The target is the bacterial RNA-binding protein KhpA.

Target sequence: MSEALLEHLVRGIVSDQDAVTIAESERHGEPALTVQVAQGDRGAVIGRQGRTIRALEAVLKAAAGQSPVPSLEVVDED

Starting binder sequence: SDEDEDILDLLKLFKIVLKALLEWAKEEFPEEEAKEIMKKAFKALKNLLIEDFGFDDIDDDYEKEIEKAKDDIESFAKKVFKTFKKIAKKLMQ

Predicted starting complex, target first:
Amino acid sequence: MSEALLEHLVRGIVSDQDAVTIAESERHGEPALTVQVAQGDRGAVIGRQGRTIRALEAVLKAAAGQSPVPSLEVVDED
Amino acid sequence: SDEDEDILDLLKLFKIVLKALLEWAKEEFPEEEAKEIMKKAFKALKNLLIEDFGFDDIDDDYEKEIEKAKDDIESFAKKVFKTFKKIAKKLMQ
Repeated sequence: MSEALLEHLVRGIVSDQDAVTIAESERHGEPALTVQVAQGDRGAVIGRQGRTIRALEAVLKAAAGQSPVPSLEVVDED
Repeated sequence: SDEDEDILDLLKLFKIVLKALLEWAKEEFPEEEAKEIMKKAFKALKNLLIEDFGFDDIDDDYEKEIEKAKDDIESFAKKVFKTFKKIAKKLMQ
């Protein structure tokens, strides 16, 4: 399941593992996963030029095989 | 250099992500299937390096090394990361 893997990946990246929340949502009628982390960890999850979030998407796609992979969105705490 | 620092940061990220992926894949799948997932992850993460750093003279031998590997899953994962270290060194030359 993409949620469990994504949570595991994000917990490996952030400083505050207890603040990590993965939630299902929709964007334009398509499934999406929202990633909420402590404010100080938001930049680490996105990475410079989005490299971290793109790496997370790449790994989710590799793990999913032929199954569809939801898009990822990093959300603000507020 | 700024580019070298970006490459080193990405290598650190790849280590974290590959370790997490390995831990997850070992729990969810038989060894050979977990290896296939790691091979796909190698290709996908390598493409990120190509896209962002212009690794245009890419030596496809790295993919061949990973495809040919006969190691158990733990040694295989280490080989995947070691291969990224080789690529990073080449990019920084």

All structures and changes in binding described here are computed predictions, not measurements.

The variant D6A/E23L underperforms the starting design in silico. Both mutations remove an acid from the binder's first helix. D6 forms salt bridges with target R48 and R51, whereas alanine only grazes R51. E23 hydrogen-bonds to target H8, whereas leucine finds no lasting partner. Either loss could account for the result.

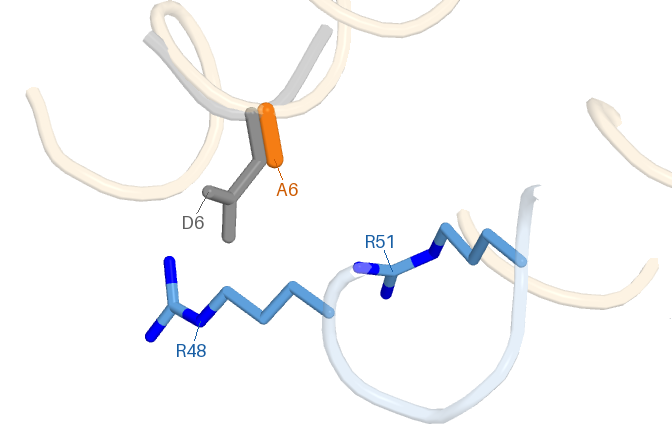
D6A beside target R48 and R51, with the old side chain in gray, the new one in orange and target residues in blue. Here and below, any dashes link polar atoms that lie close in one sampled model; some don't hold up in repeat predictions, and the text doesn't count them.

L48Q, in the binder's second helix, lowers predicted affinity. Leucine lies against target R51, R54 and A55. Glutamine keeps the A55 contact and hydrogen-bonds to the R51 backbone, while binder W24 and F29 gain contacts with target H8 and M1. Here these additions apparently do not repay the lost packing against the arginines, whose long side chains offer nonpolar surface as well as charge.

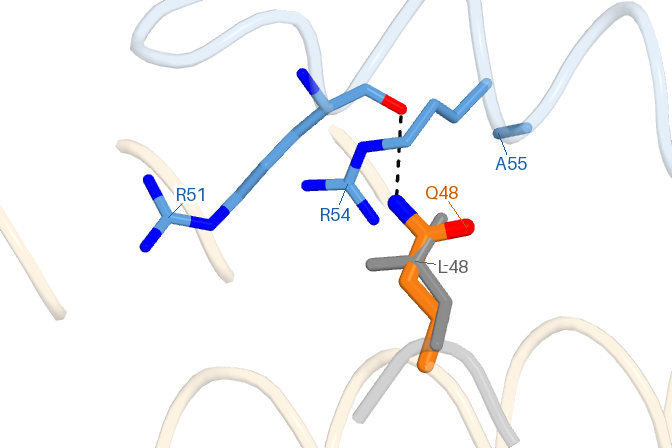
L48Q with target R51, R54 and A55.

With L21M, predicted affinity is lower than the parent's. This first-helix position rests on target L5 and V59 with either side chain, so the contacts do not explain the drop. Methionine's greater flexibility may make it a costlier fit for this hydrophobic patch.

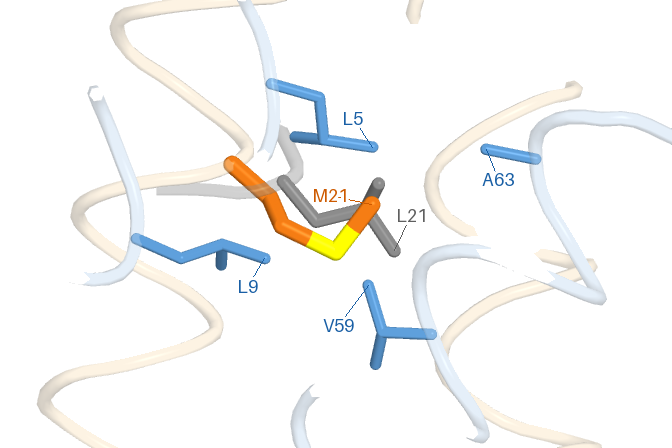
L21M with target L5, L9, V59 and A63.

I16S/L48Y underperforms the parent by a wide margin in silico. Binder I16 covers target G12, which the small, polar serine hardly reaches. Tyrosine at 48 keeps A55 and hydrogen-bonds to the R51 backbone, but gives up leucine's packing against target R51 and R54. Binder L10, L13 and E23 also lose contacts, suggesting a disturbance along the first helix that cannot be assigned to either mutation alone.

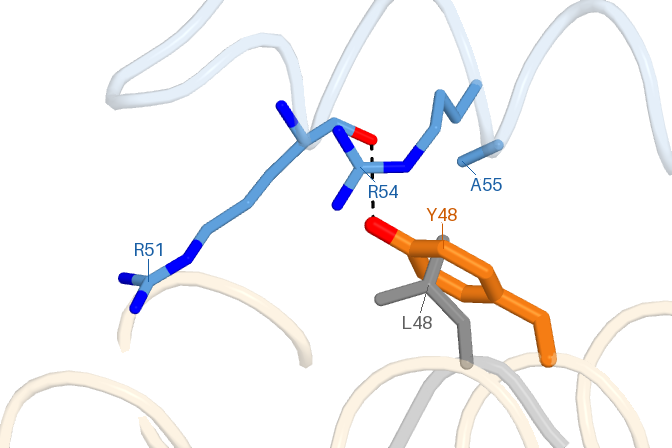
L48Y with target R51, R54 and A55.

Predicted affinity falls sharply with L45I. From the second helix, leucine reaches target A55 and V59. Isoleucine only brushes V59, and binder L21 loses its contact with target L5. The two isomers are similarly hydrophobic, so shape is the likely cause: isoleucine branches closer to the backbone and is also less favorable in a helix.

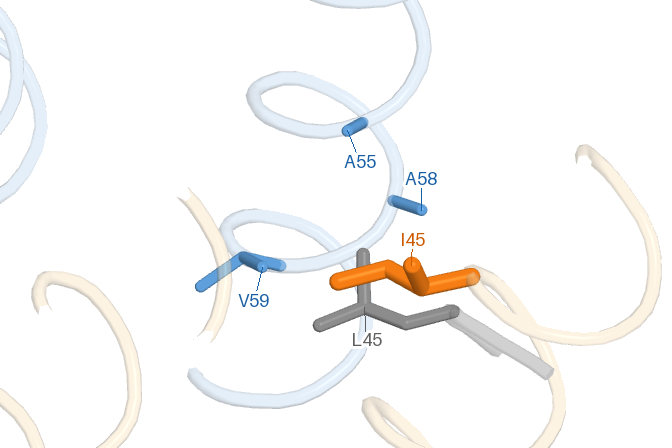
L45I with target A55, A58 and V59.

L48F underperforms in silico. Phenylalanine meets the same target residues as leucine, R51, R54 and A55, but the surrounding contacts shift. Binder L45 loses target A55, binder W24 trades target A63 for H8, and binder E23 loses its hydrogen bond to H8. The larger ring may be accommodated at its neighbors' expense.

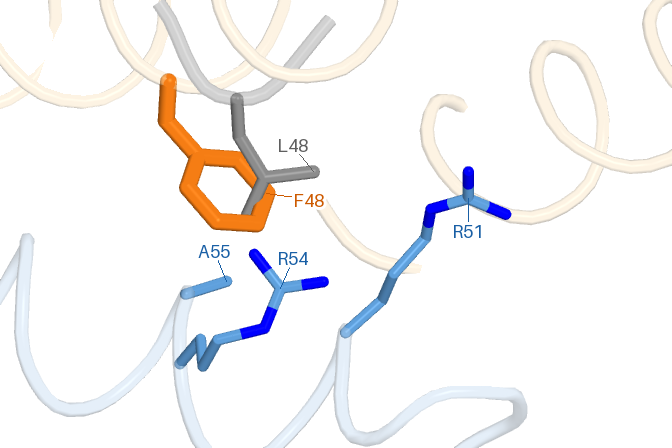
L48F with target R51, R54 and A55.

For D6S/D52P, predicted affinity is lower. Serine at 6 replaces the salt bridges to target R48 and R51 with a hydrogen bond to R51. Binder D52 pairs with target R51 and R54, while proline makes no stable contact and may distort the second helix. Neighboring binder F53 also loses R51. Stripping acids from an arginine-rich surface is a plausible cause, though the two mutations are not separated.

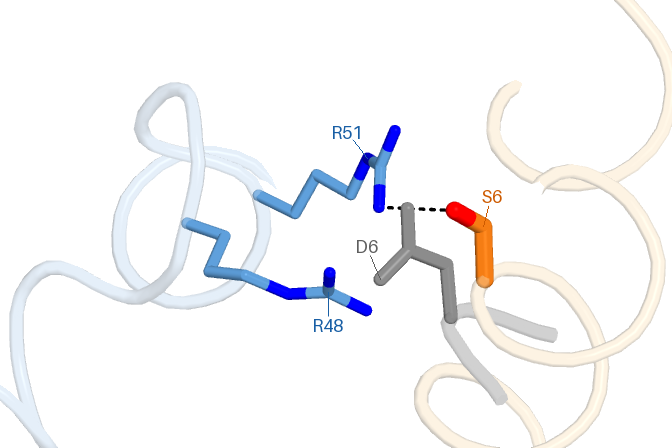
D6S with target R48 and R51.

A20L/L48Q outperforms the parent in silico and takes its place. Leucine at 20 keeps alanine's hydrogen bond to target H8, made through the binder backbone, and extends the packing from target L9 to H8 and G12. Glutamine at 48 now hydrogen-bonds to the backbone of target R51 and A55 and lies against R54 and A55. Binder L13, I16 and E23 lose contacts with target I13, G12 and H8, respectively. Since L48Q alone underperforms, the gain seems to depend on A20L, either directly or through a better seating of the glutamine.

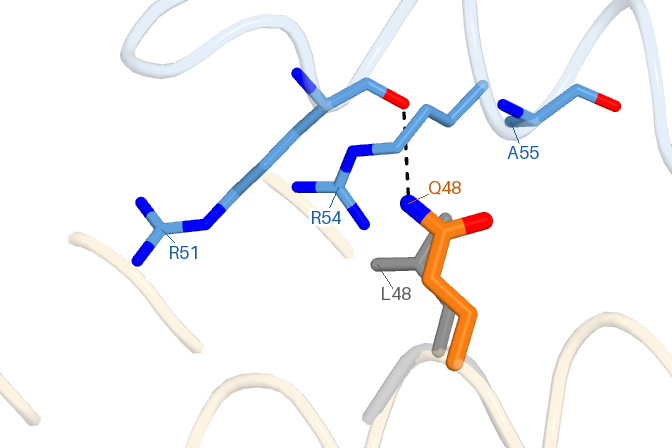
L48Q, in the A20L/L48Q variant, with target R51, R54 and A55.

I73P raises predicted affinity and is carried forward, so the parent now holds A20L/L48Q/I73P. Position 73 lies in the binder's fourth helix, and neither residue makes a sustained contact with the target. The hydrogen bond from binder E23 to target H8 returns. Proline restricts the backbone and might subtly adjust the fold, but the contacts offer no direct explanation.

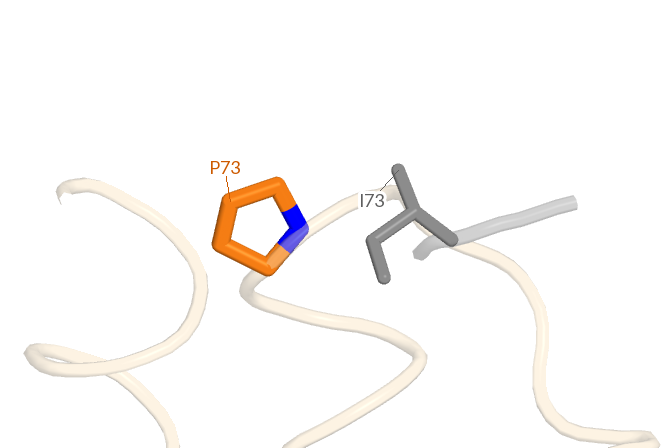
I73P, with the old binder overlaid on the new pose and no target residue near enough to be drawn.

D9E leaves predicted affinity essentially unchanged, and the parent stays. Aspartate at this first-helix position has no regular partner on the target, and the longer glutamate just reaches target R48. Keeping the charge while adding only a glancing contact appears to matter little.

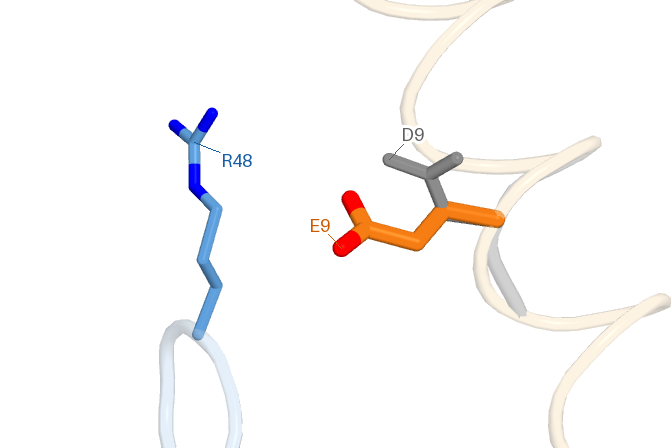
D9E with target R48.

D6E/L13I gives much lower predicted affinity. In this parent, binder D6 forms a salt bridge only with target R48, while glutamate pairs with both R48 and R51. At binder position 13, however, isoleucine scarcely meets target T52, on which leucine rests. Binder Q48 also loses its hold on target A55, and binder E23 its bond to target H8. An added salt bridge evidently does not ensure a better interface, although either mutation could be behind the losses.

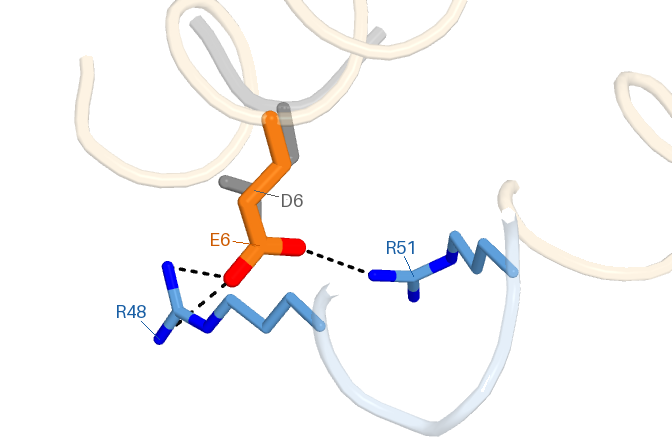
D6E with target R48 and R51.

The parent also outperforms D6E/W24F in silico. Glutamate again bridges target R48 and R51. In the first helix, W24 spans target M1, L5 and A63, whereas phenylalanine keeps M1 and L5 and turns to A4 and H8 in place of A63. Binder Q48 loses its hydrogen bond to the target A55 backbone. Tryptophan's reach across two target helices may be useful, but D6E could equally be the liability.

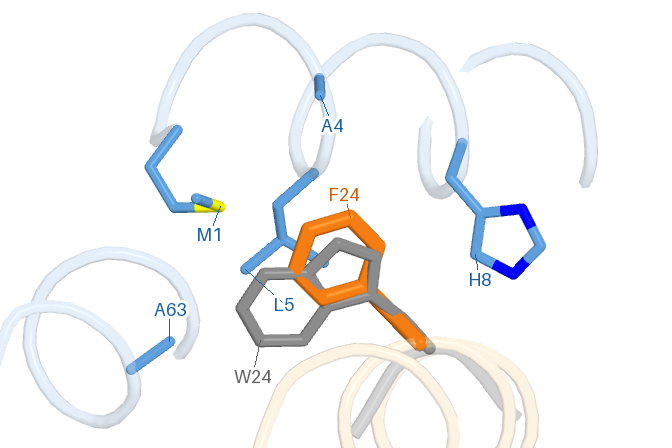
W24F with target M1, A4, L5, H8 and A63.

With V17W/Q48M, predicted affinity drops steeply. Binder V17 sits against target V59. Tryptophan instead spreads over target L9, I13, T52, A55 and L56 and hydrogen-bonds to the L9 backbone. Methionine at 48 lies along target R51, R54 and A55 but cannot make glutamine's hydrogen bonds. Binder L20 and E23 both lose their bonds to target H8, and L20 leaves target G12. The bulky ring may wedge the first helix out of place, though Q48M may contribute as well.

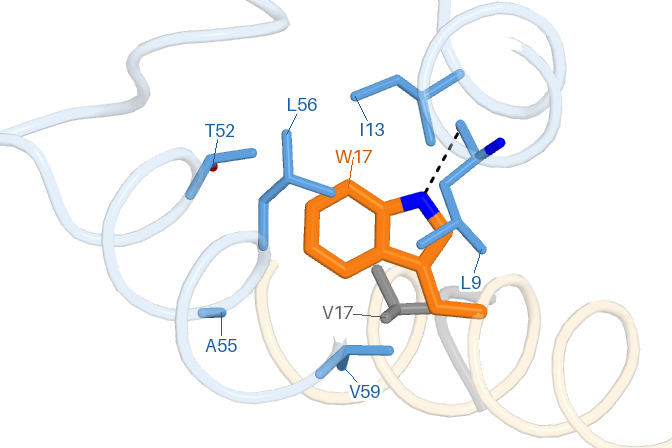
V17W with target L9, I13, T52, A55, L56 and V59.

L45E underperforms severely in silico. No reliable bound arrangement is predicted, so its contacts cannot be read. The parent's leucine covers target A55 and V59, and a carboxylate there would probably have to shed water with no compensating partner.

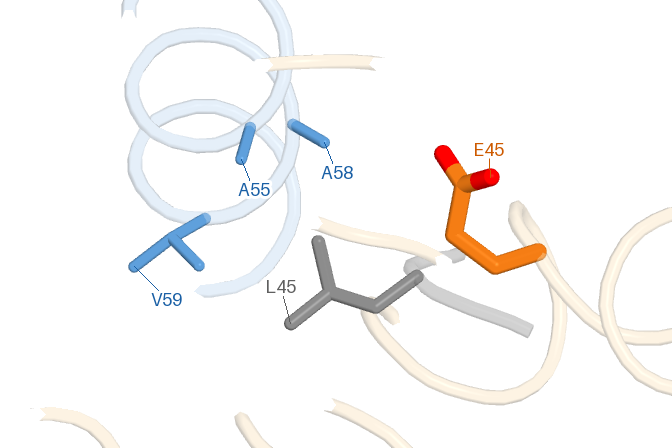
L45E overlaid on the parent's pose, with target A55, A58 and V59.

Predicted affinity is lower for L13I/F14Q. This time isoleucine at binder position 13 keeps the contact with target T52. F14 only skims target A55, and glutamine makes no persistent contact. The hydrogen bonds from binder E23 to target H8 and from binder Q48 to the target A55 backbone disappear, as they do with D6E/L13I. That points tentatively to the shared L13I, which is never tested alone.

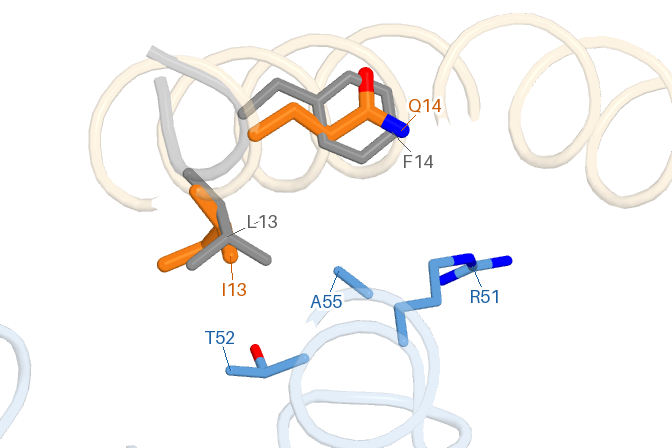
L13I and F14Q with target R51, T52 and A55.

L21D greatly lowers predicted affinity, and the binder can no longer be placed on the target with confidence. The parent's leucine lies against target L5 and V59, where a short, charged side chain would likely be costly to bury. Together with the milder loss from methionine, this suggests that both hydrophobicity and shape matter at 21.

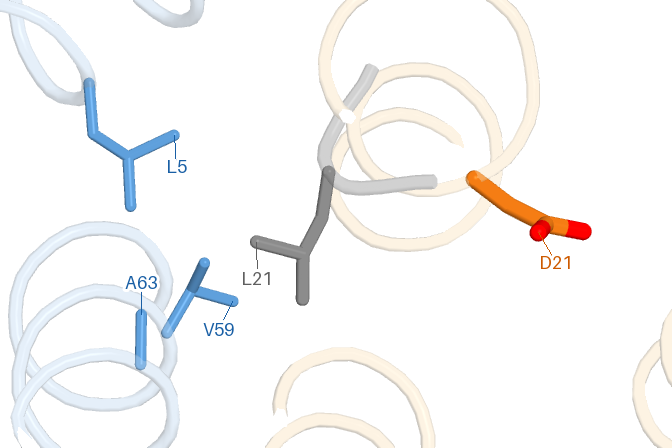
L21D overlaid on the parent's pose, with target L5, V59 and A63.

L20A/A41V falls far below the parent in predicted affinity. Back at alanine, binder position 20 still touches target H8 but loses the hydrogen bond to it, along with L9 and G12. In the second helix, A41 lightly touches target V59 and A62, while valine presses on V59. Binder L21 loses V59, binder W24 loses target A63, and binder Q48 loses its bond to target A55. Valine may crowd the area around V59, but its effect is not separated from the reversion.

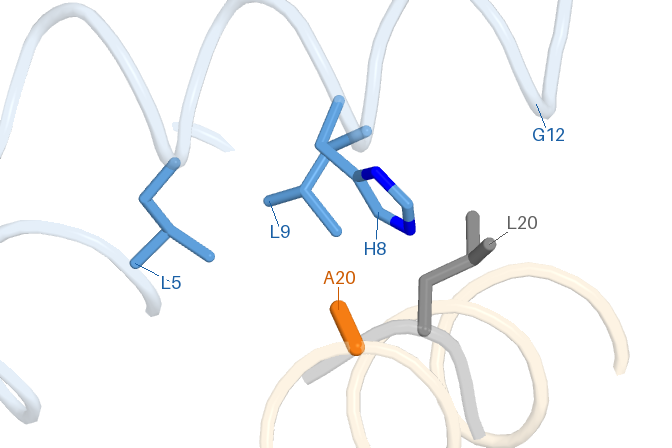
L20A with target L5, H8, L9 and G12.

L45F underperforms the parent in silico. Like leucine, phenylalanine contacts target A55 and V59, but binder Q48 is dislodged from A55 and binder E23 loses its bond to target H8. With isoleucine and glutamate also faring poorly, position 45 appears to need a nonpolar side chain of leucine's particular size and shape.

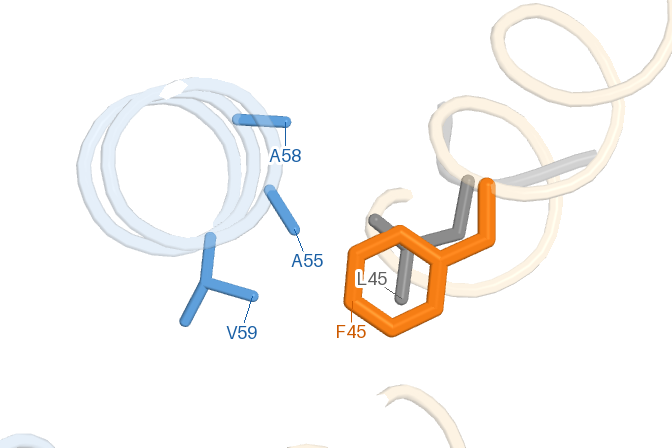
L45F with target A55, A58 and V59.

L20S performs about as well as the parent in silico, and the parent is kept. Serine retains the backbone hydrogen bond to target H8 and the contact with L9, but gives up leucine's packing against H8 and G12. Binder L13 regains target I13. Leucine's bulk therefore seems dispensable in this background, which cautions against explaining the A20L/L48Q gain, or the L20A/A41V loss, by size at position 20 alone.

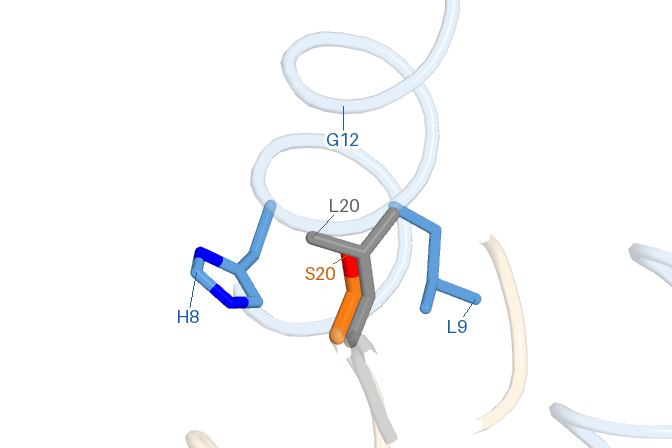
L20S with target H8, L9 and G12.

The best design overall carries A20L/L48Q/I73P. Its predicted affinity is much higher than that of the starting design, and its interface is modelled with confidence.

Final binder sequence: SDEDEDILDLLKLFKIVLKLLLEWAKEEFPEEEAKEIMKKAFKALKNQLIEDFGFDDIDDDYEKEIEKAKDDPESFAKKVFKTFKKIAKKLMQ

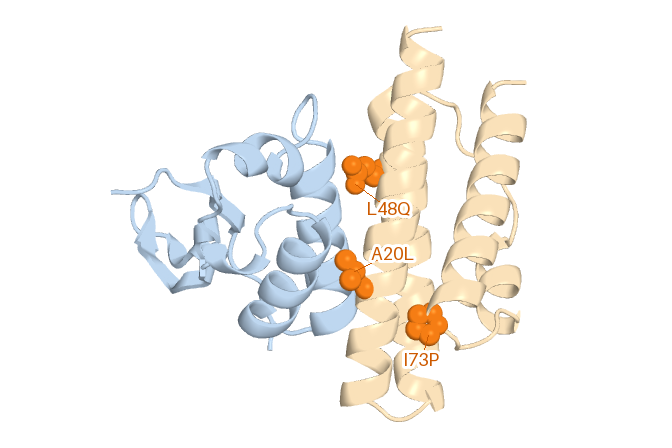
The final complex, with the target in pale blue, the binder in pale orange and side chains that differ from the start as orange spheres.

The predictions favor a binder whose first two helices lay closely fitted nonpolar side chains over target L5, A55, V59 and A63. The clearest preferences are for leucine at binder positions 21 and 45. An acid at either is predicted to be very damaging, and even the hydrophobic substitutes tried do worse. Binder L13, V17 and W24 are worth keeping, and a small residue at 41 is the safer choice, though this evidence comes only from paired mutations.

Toward target H8, the favored designs keep hydrogen bonds from the binder backbone at 20 and from E23, with leucine or serine both acceptable at 20. Toward target R48, R51 and R54, they keep aspartates at binder positions 6 and 52, supported by L10 and F53 against R51. Glutamine at binder position 48 bonds to the target backbone but is favored only in combination with A20L, and aromatic residues there fare poorly. Proline at 73 is predicted to help from outside the interface, for unclear reasons. Above all, the predictions discourage charge on the hydrophobic patch, and added bulk or reach that gains local contacts while unseating those nearby.